A binder at this site had to cover aromatic and aliphatic side chains while also accommodating the charged groups and loop backbone around them. The target was a carboxypeptidase-like regulatory domain-containing protein from Hymenobacteraceae, and the binder was an 89-residue helical miniprotein. All structures and effects on binding were computed rather than measured.

Target sequence: MVVRLLFVFLVTLLTTSTYGQTKVLTGRTIDEHFQPLSNAAIHTIDSTFTTRADEDGYFRIEVPVNTSKLVAWYVGLETDTFNIESKCYINMLLLDDIKIEFQTVEEAKKFDKKRKKHKKPLYKEAIKKGILKEEKFCS

Starting binder: NKKIVDADELFELAEKIMELLEQAENTKDLKESKKLMKEIQDLVDEFQEMLRQLPEDDPDYEEIKENLRDIKLAGKQARKSRRKAAEAQ

Predicted structure:
């Protein structure tokens, strides 16, 4: 009797702890001209956890530990999705919006690949100028 | 049984956003422009939330989506104009 009650209590305690696990992610949002995105929206895919970047483009968001992606958007810029992986400090560079209607999935995929290639030297330059930091990984 | 968003409300909000974007594009005061863009960002967020609540079979649905595309284009122009004004100083 007593041992069975202790098992139920222990299992209940462990499951409630698992429910509450969150992680804090920070970073900076900028555009391709290296200007900070004051009031940029950052949120989870389903938008249940949201925050806004401050006057200098910095953000802080608390999300469930199993969150794998963040979305960032700003009026006039291309909305983008950023993989969290094991990062705890995330650089978010948004490109100017280019509205193109694609006729095939392959055209859209090729365009996305070009946009990602375009970001790489911009990230490097922004880090070199001290506008962005090296991303930080926190297990 | 949620509140049903009326398409007229979305048209009115789009008009307000476009007016603010025009002001932001035309002001030479960079501090005022920055303040306007922050307000615009909040209003576009509201517009998009209201659009998610609008039935997709509403007869105005496609026109309202076009308004959102126009807003995004105007936002791009206002940002470009602000950057050019800052460079001229």
């Amino acid at each position: 009797m007593v041992v069975r009650l202790l098992f139920v209590f222990l299992v209940t305690l462990l499951t409630t702890s698992t429910y509450g696990q969150t992680k804090v992610l920070t970073g900076r949002t900028i555009d391709e001209h290296f200007q900070p995105l004051s009031n940029a929206a950052i949120h989870t895919i389903d938008s249940t956890f949201t925050t806004r970047a401050d006057e200098d483009g910095y953000f802080r968001i608390e999300v469930p530990v199993n969150t794998s992606k963040l979305v960032a958007w700003y009026v006039g810029l291309e909305t983008d999705t950023f993989n969290i992986e094991s990062k705890c400090y995330i650089n978010m560079l948004l490109l100017d919006d280019i509205k193109i209607e694609f006729q095939t999935v392959e055209e859209a995929k090729k365009f996305d690949k070009k946009r990602k290639k375009h970001k790489k030297p911009l990230y490097k330059e922004a880090i070199k100028k001290g506008i962005l930091k090296e991303e930080k990984f926190c297990s | 049984n949620k509140k049903i968003v009326d398409a007229d409300e979305l048209f009115e909000l789009a008009e307000k956003i476009m007016e603010l974007l025009e002001q932001a594009e035309n002001t030479k005061d960079l501090k005022e422009s920055k303040k306007l863009m922050k307000e615009i960002q909040d209003l576009v967020d509201e517009f998009q939330e209201m659009l998610r609540q609008l039935p997709e079979d509403d007869p105005d649905y496609e026109e309202i989506k076009e308004n959102l595309r126009d807003i995004k284009l105007a936002g791009k122009q206002a940002r470009k104009s602000r950057r050019k004004a800052a460079e001229a100083q």

The binder faced the target with helices 2 and 3. Each mutant was made from, and compared with, the incumbent, the best design up to that point. Residues belong to the binder unless identified as the target's.

## Mutant 1

Grafting M37I/K38R/R83E onto the starting design greatly loosened its predicted grip. M37 had grazed target Y74 and V75, K38 had contacted target N39 and formed a salt bridge with target E55, and R83 had rested on target H33. The mutant could not be placed reliably, so no single cause could be identified.

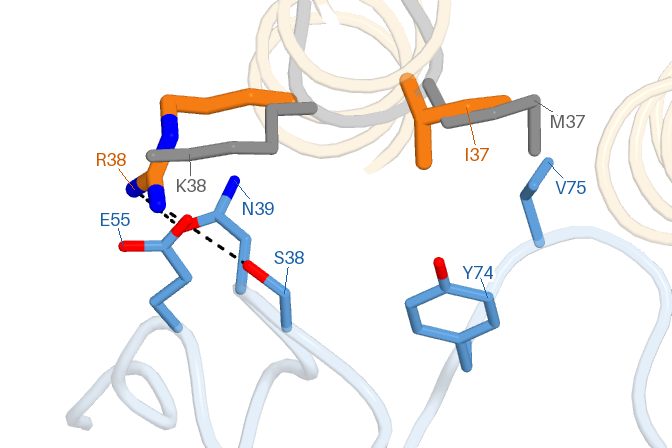
K38R and M37I near target N39, E55, Y74 and V75, with old side chains gray, new ones orange and target residues blue. In every panel, a dashed line is a polar contact in that particular model; the text goes by what most predictions agree on, which may be fewer bonds.

## Mutant 2

Q41H/D42N/R83Q was a large predicted regression, with no dependable binding mode. Q41 had hydrogen-bonded to the backbone of target N39, W73 and V75, a pattern that a histidine ring might struggle to reproduce. The mutant also lacked the charge that paired D42 with target R52, and the arginine beside target H33.

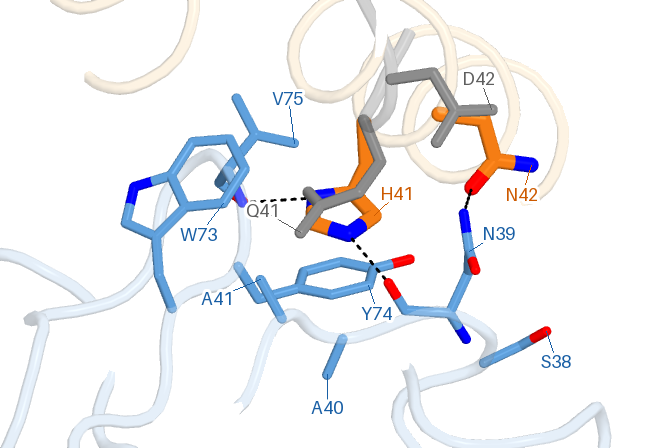
Q41H and D42N near target N39, W73, Y74 and V75.

## Mutant 3

K38L/Q41V/D42Q was expected to make a far poorer binder, and its position on the target was uncertain. Valine had no polar side chain to replace the hydrogen bonds of Q41, and neither leucine nor glutamine could retain the salt bridges to target E55 and R52. Any of these losses may have contributed.

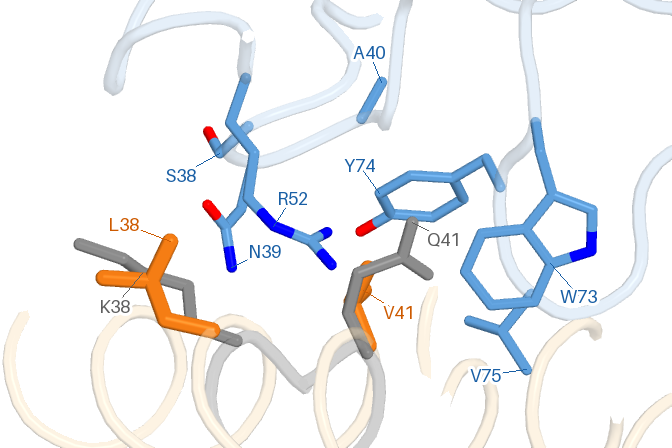
Q41V and K38L near target N39, R52, W73 and V75.

## Mutant 4

The K38R/D42L/K72A variant was predicted to bind worse. R38 preserved the lysine's contacts, but L42 merely lay against target R52, without the salt bridge or the hydrogen bond to target N39. A72 lost a marginal contact with target V75. Elsewhere, Q41 and K76 lost hydrogen bonds to the backbone of target N39 and D97, respectively, suggesting a wider disturbance.

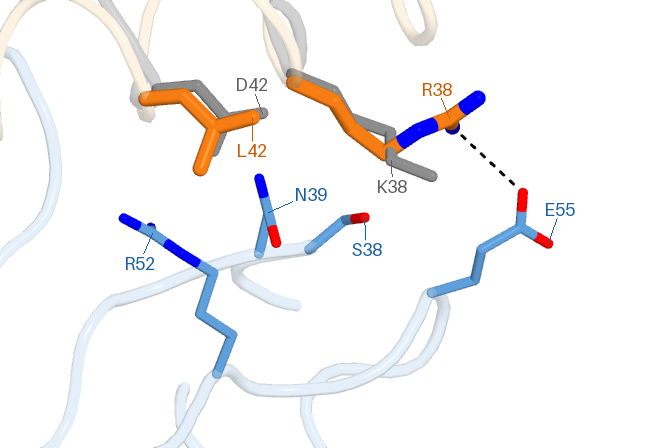
K38R and D42L with target S38, N39, R52 and E55.

## Mutant 5

For the R83K variant, modelled binding deteriorated. Both side chains were positively charged and both lay against target H33, so the contacts did not explain the decline.

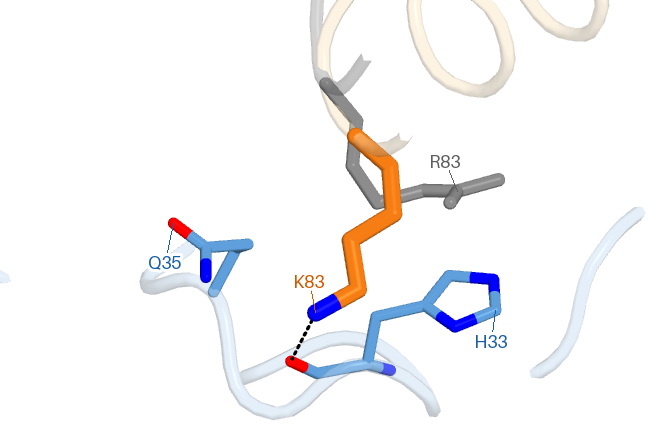
R83K beside target H33 and Q35.

## Mutant 6

K76Q/R79K/R83E yielded a much looser predicted binder that could not be positioned with confidence. All three substitutions lay in helix 3, where K76 had hydrogen-bonded to the backbone of target D97 and R79 had paired with target D31 while touching target Y74 and L77. The charge reversal beside target H33 could also have contributed.

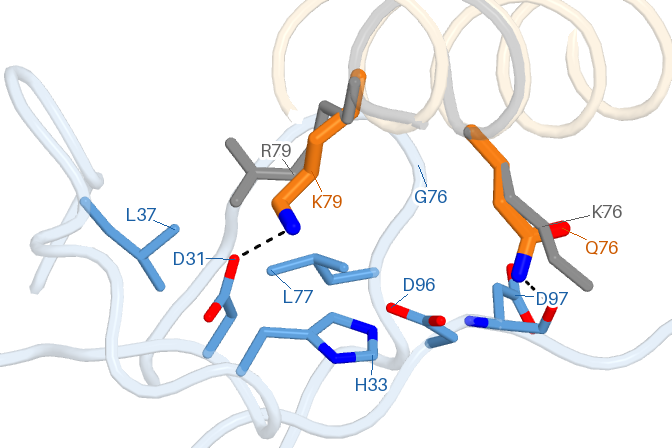
R79K and K76Q near target D31, L77, D96 and D97.

## Mutant 7

Introducing K38I improved the predicted grip, and this mutant became the incumbent. Isoleucine gave up the salt bridge to target E55, kept the packing and backbone hydrogen bond with target N39, and added packing against target S38. K34 also settled against target E55. A close fit to this loop apparently mattered more than charge at position 38.

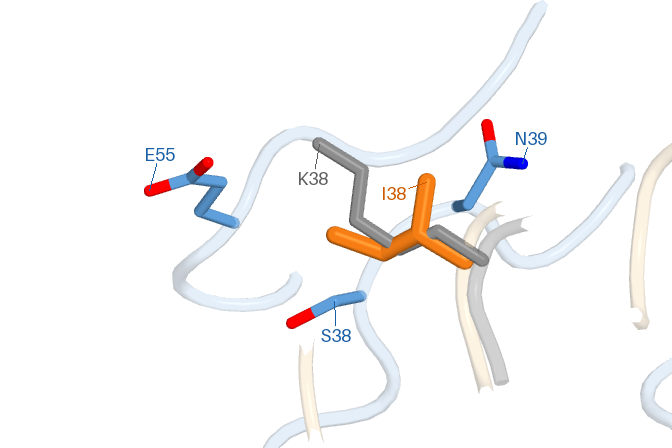
K38I with target S38, N39 and E55.

## Mutant 8

Q41E/Q48E/R69Y fell far behind the incumbent in predicted binding and gave no reliable complex. Q48 had lain on target W73, and R69 had sat near the like charge of target K99. Glutamate at 41 lacked the amide hydrogens that glutamine can donate to backbone carbonyls, a plausible but unisolated cause.

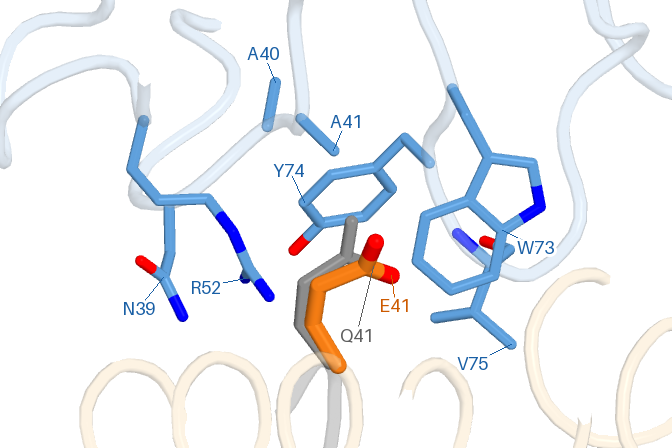
Q41E near target N39, W73, Y74 and V75, with the variant laid onto the earlier design's pose.

## Mutant 9

R83Y was predicted to be on par with the incumbent and was not retained. Where arginine had only rested on target H33, tyrosine hydrogen-bonded to target D31 and H33 and packed against both and target Q35. M37 also gained packing on target Y74. These additions brought no evident advantage, although they indicated that position 83 need not be charged.

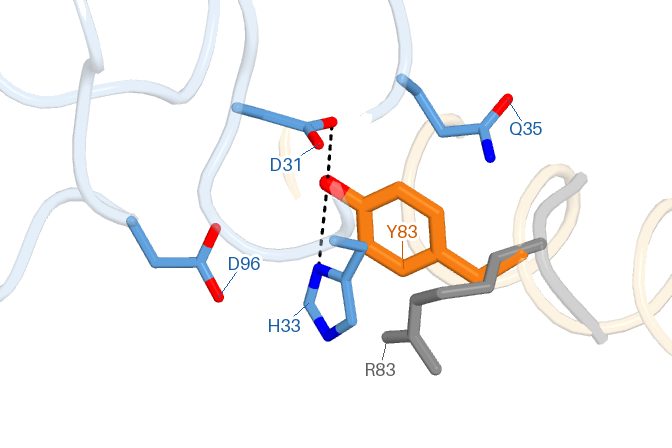
R83Y with target D31, H33, Q35 and D96.

## Mutant 10

The D42S variant was expected to bind less well. Serine kept the hydrogen bond to target N39 but lost the salt bridge to target R52. This single substitution pointed to the value of the carboxylate, consistent with the poorer predictions for the mutants carrying asparagine, glutamine or leucine here.

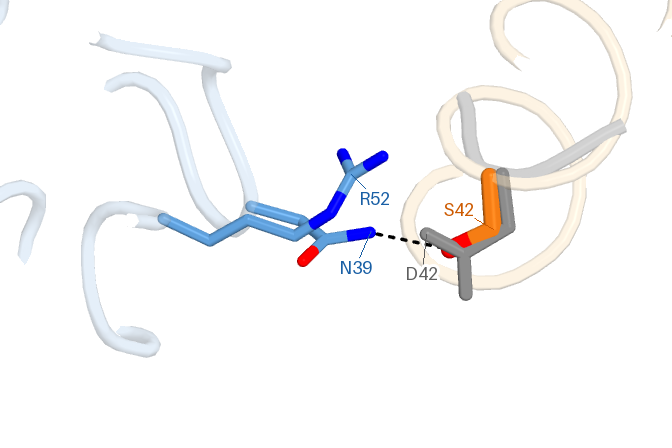
D42S with target N39 and R52.

## Mutant 11

With I40F, predicted binding deteriorated sharply. Isoleucine had only brushed target V75, whereas phenylalanine packed against it, as K72 now did too. The added contacts did not account for the loss, though the bulky ring may have disturbed the packing of the binder's helices.

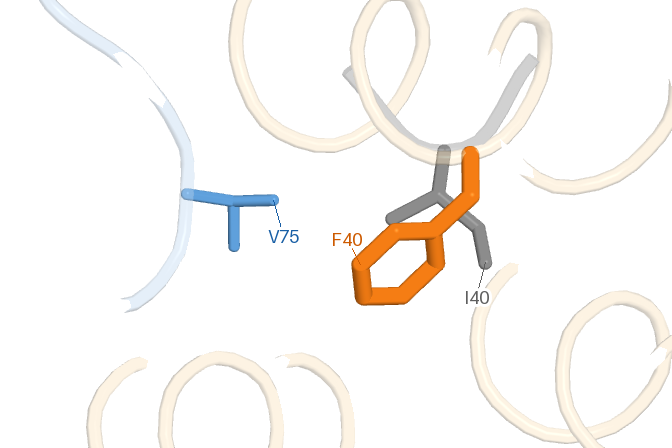
I40F beside target V75.

## Mutant 12

Q41S/K76Q/R79F was expected to bind far more loosely, and no convincing complex emerged. Serine was probably too short to span the target backbone groups reached by Q41, and phenylalanine could not form the salt bridge to target D31. The effect of replacing K76, which had bonded to the backbone of target D97, could not be separated.

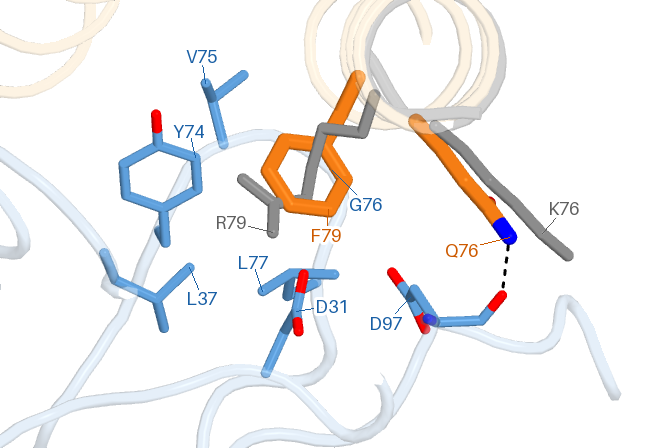
R79F and K76Q near target D31, Y74, L77 and D97.

## Mutant 13

Grafting I38N/D45L onto the incumbent tightened its predicted grip, and both substitutions were carried forward. N38 replaced packing on target S38 with a hydrogen bond and kept the contacts with target N39. L45 surrendered the aspartate's salt bridge to target R52 but packed against target A41, R52 and W73. Leucine plausibly suited this largely nonpolar strand surface, although neither substitution was tested alone.

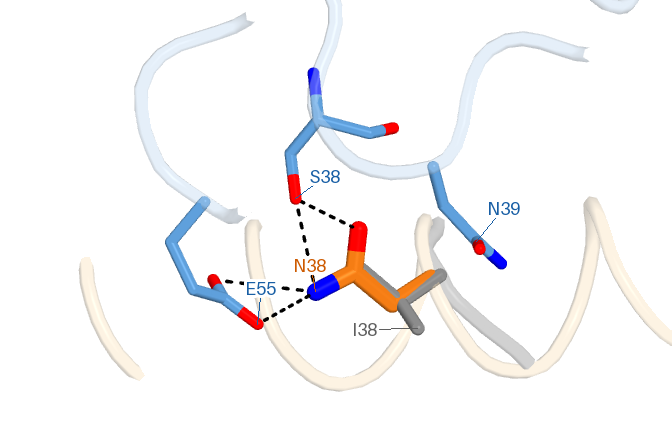
I38N with target S38, N39 and E55.

## Mutant 14

V44A/K76Q brought essentially no predicted change and was set aside. Alanine, like valine, contacted target W73 and V75. Q76 kept the lysine's contacts with target D96 and the D97 backbone, and added packing and a hydrogen bond at target G76. K72 gained packing on target G76 and a salt bridge to target D97, while R79 gained one to target D96. These gains may have been offset by the smaller side chain at 44.

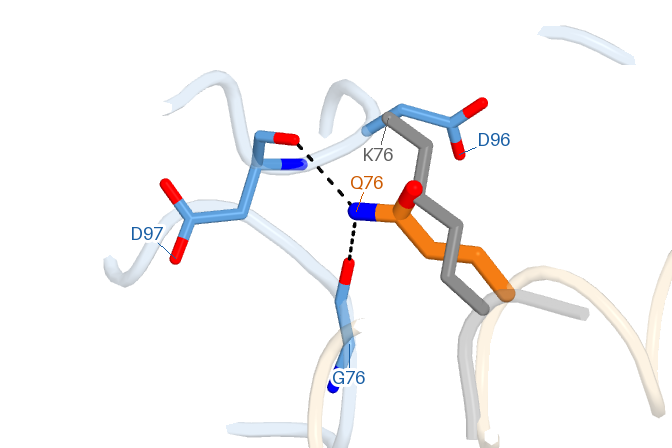
K76Q with target G76, D96 and D97.

## Mutant 15

Q48Y was computed to make a poorer binder. Tyrosine lay against target W73 as glutamine had, so the aromatic ring found no new partner. K34 lost its packing on target E55, which might have reflected a shift of helix 2.

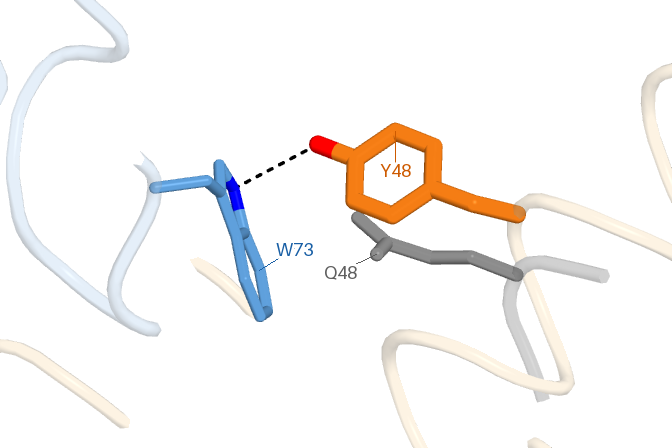
Q48Y beside target W73.

## Mutant 16

The K34L/G75A/K76Q variant was predicted to bind better and became the incumbent. L34 still packed on target E55, without the lysine's hydrogen bond to its backbone. A75 placed a methyl group against target V75, which glycine had scarcely reached, and alanine generally stabilizes helices. Q76 left target D96 for target G76 and hydrogen-bonded to the backbone of both target G76 and D97. The gain could not be assigned to one substitution.

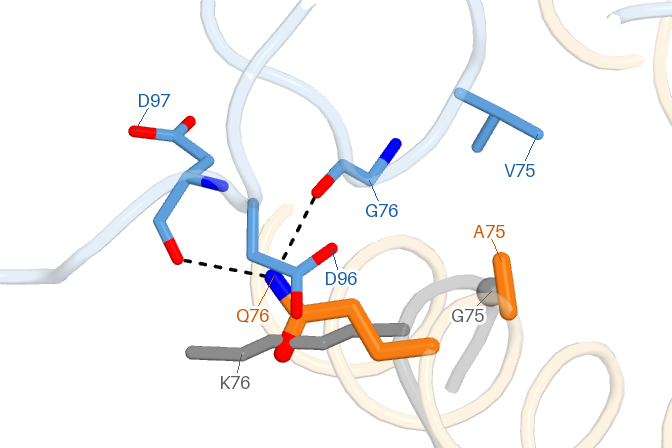
K76Q and G75A with target V75, G76, D96 and D97.

## Mutant 17

For the Q48K/E66Q variant, modelled binding persisted essentially unchanged, and the incumbent was kept. Lysine lay against target W73 much as glutamine had, perhaps because both are flexible and unbranched near the backbone. Position 66 made no lasting target contact with either side chain.

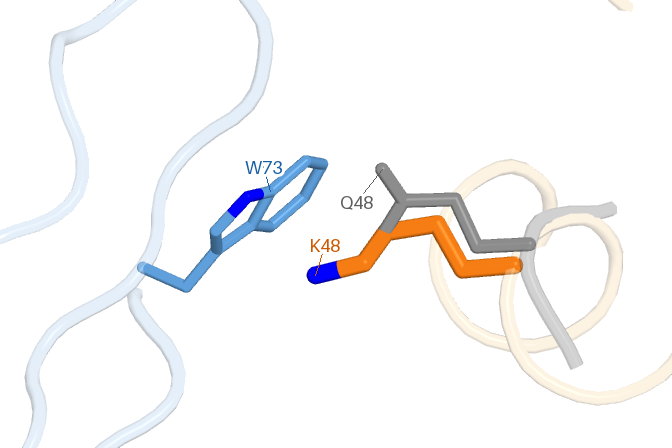
Q48K beside target W73.

## Final design and site preferences

Mutant 16 was the best design overall. It carried K34L/K38N/D45L/G75A/K76Q relative to the start and was predicted to bind far better, with a confidently modelled interface.

Final binder: NKKIVDADELFELAEKIMELLEQAENTKDLKESLKLMNEIQDLVLEFQEMLRQLPEDDPDYEEIKENLRDIKLAAQQARKSRRKAAEAQ

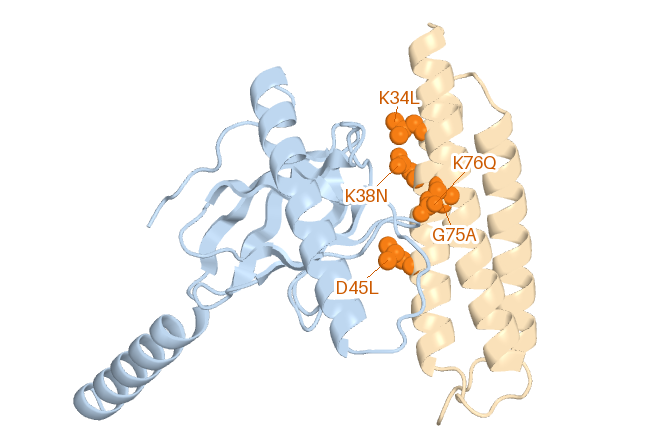
The final complex, with the target pale blue, the binder pale orange and side chains that differ from the start shown as orange spheres.

On helix 2, the predictions favored Q41 for hydrogen bonds to the target backbone and D42 for its salt bridge to target R52. Every replacement of either fared worse, although Q41 was only changed in combination. Position 38 suited a compact side chain against target S38 and N39, either isoleucine or, alongside L45, asparagine. In the best design, V44 and L45 covered target W73, A75 met target V75, and L34 rested on target E55.

On helix 3, the favored arrangement had Q76 bonding to the backbone of target G76 and D97, R79 paired with target D31, and arginine or tyrosine at 83 against target H33. The evidence for positions 76 and 79 came only from combined substitutions. The predictions argued against phenylalanine at 40, tyrosine at 48, lysine at 83 and removal of the charge at 42.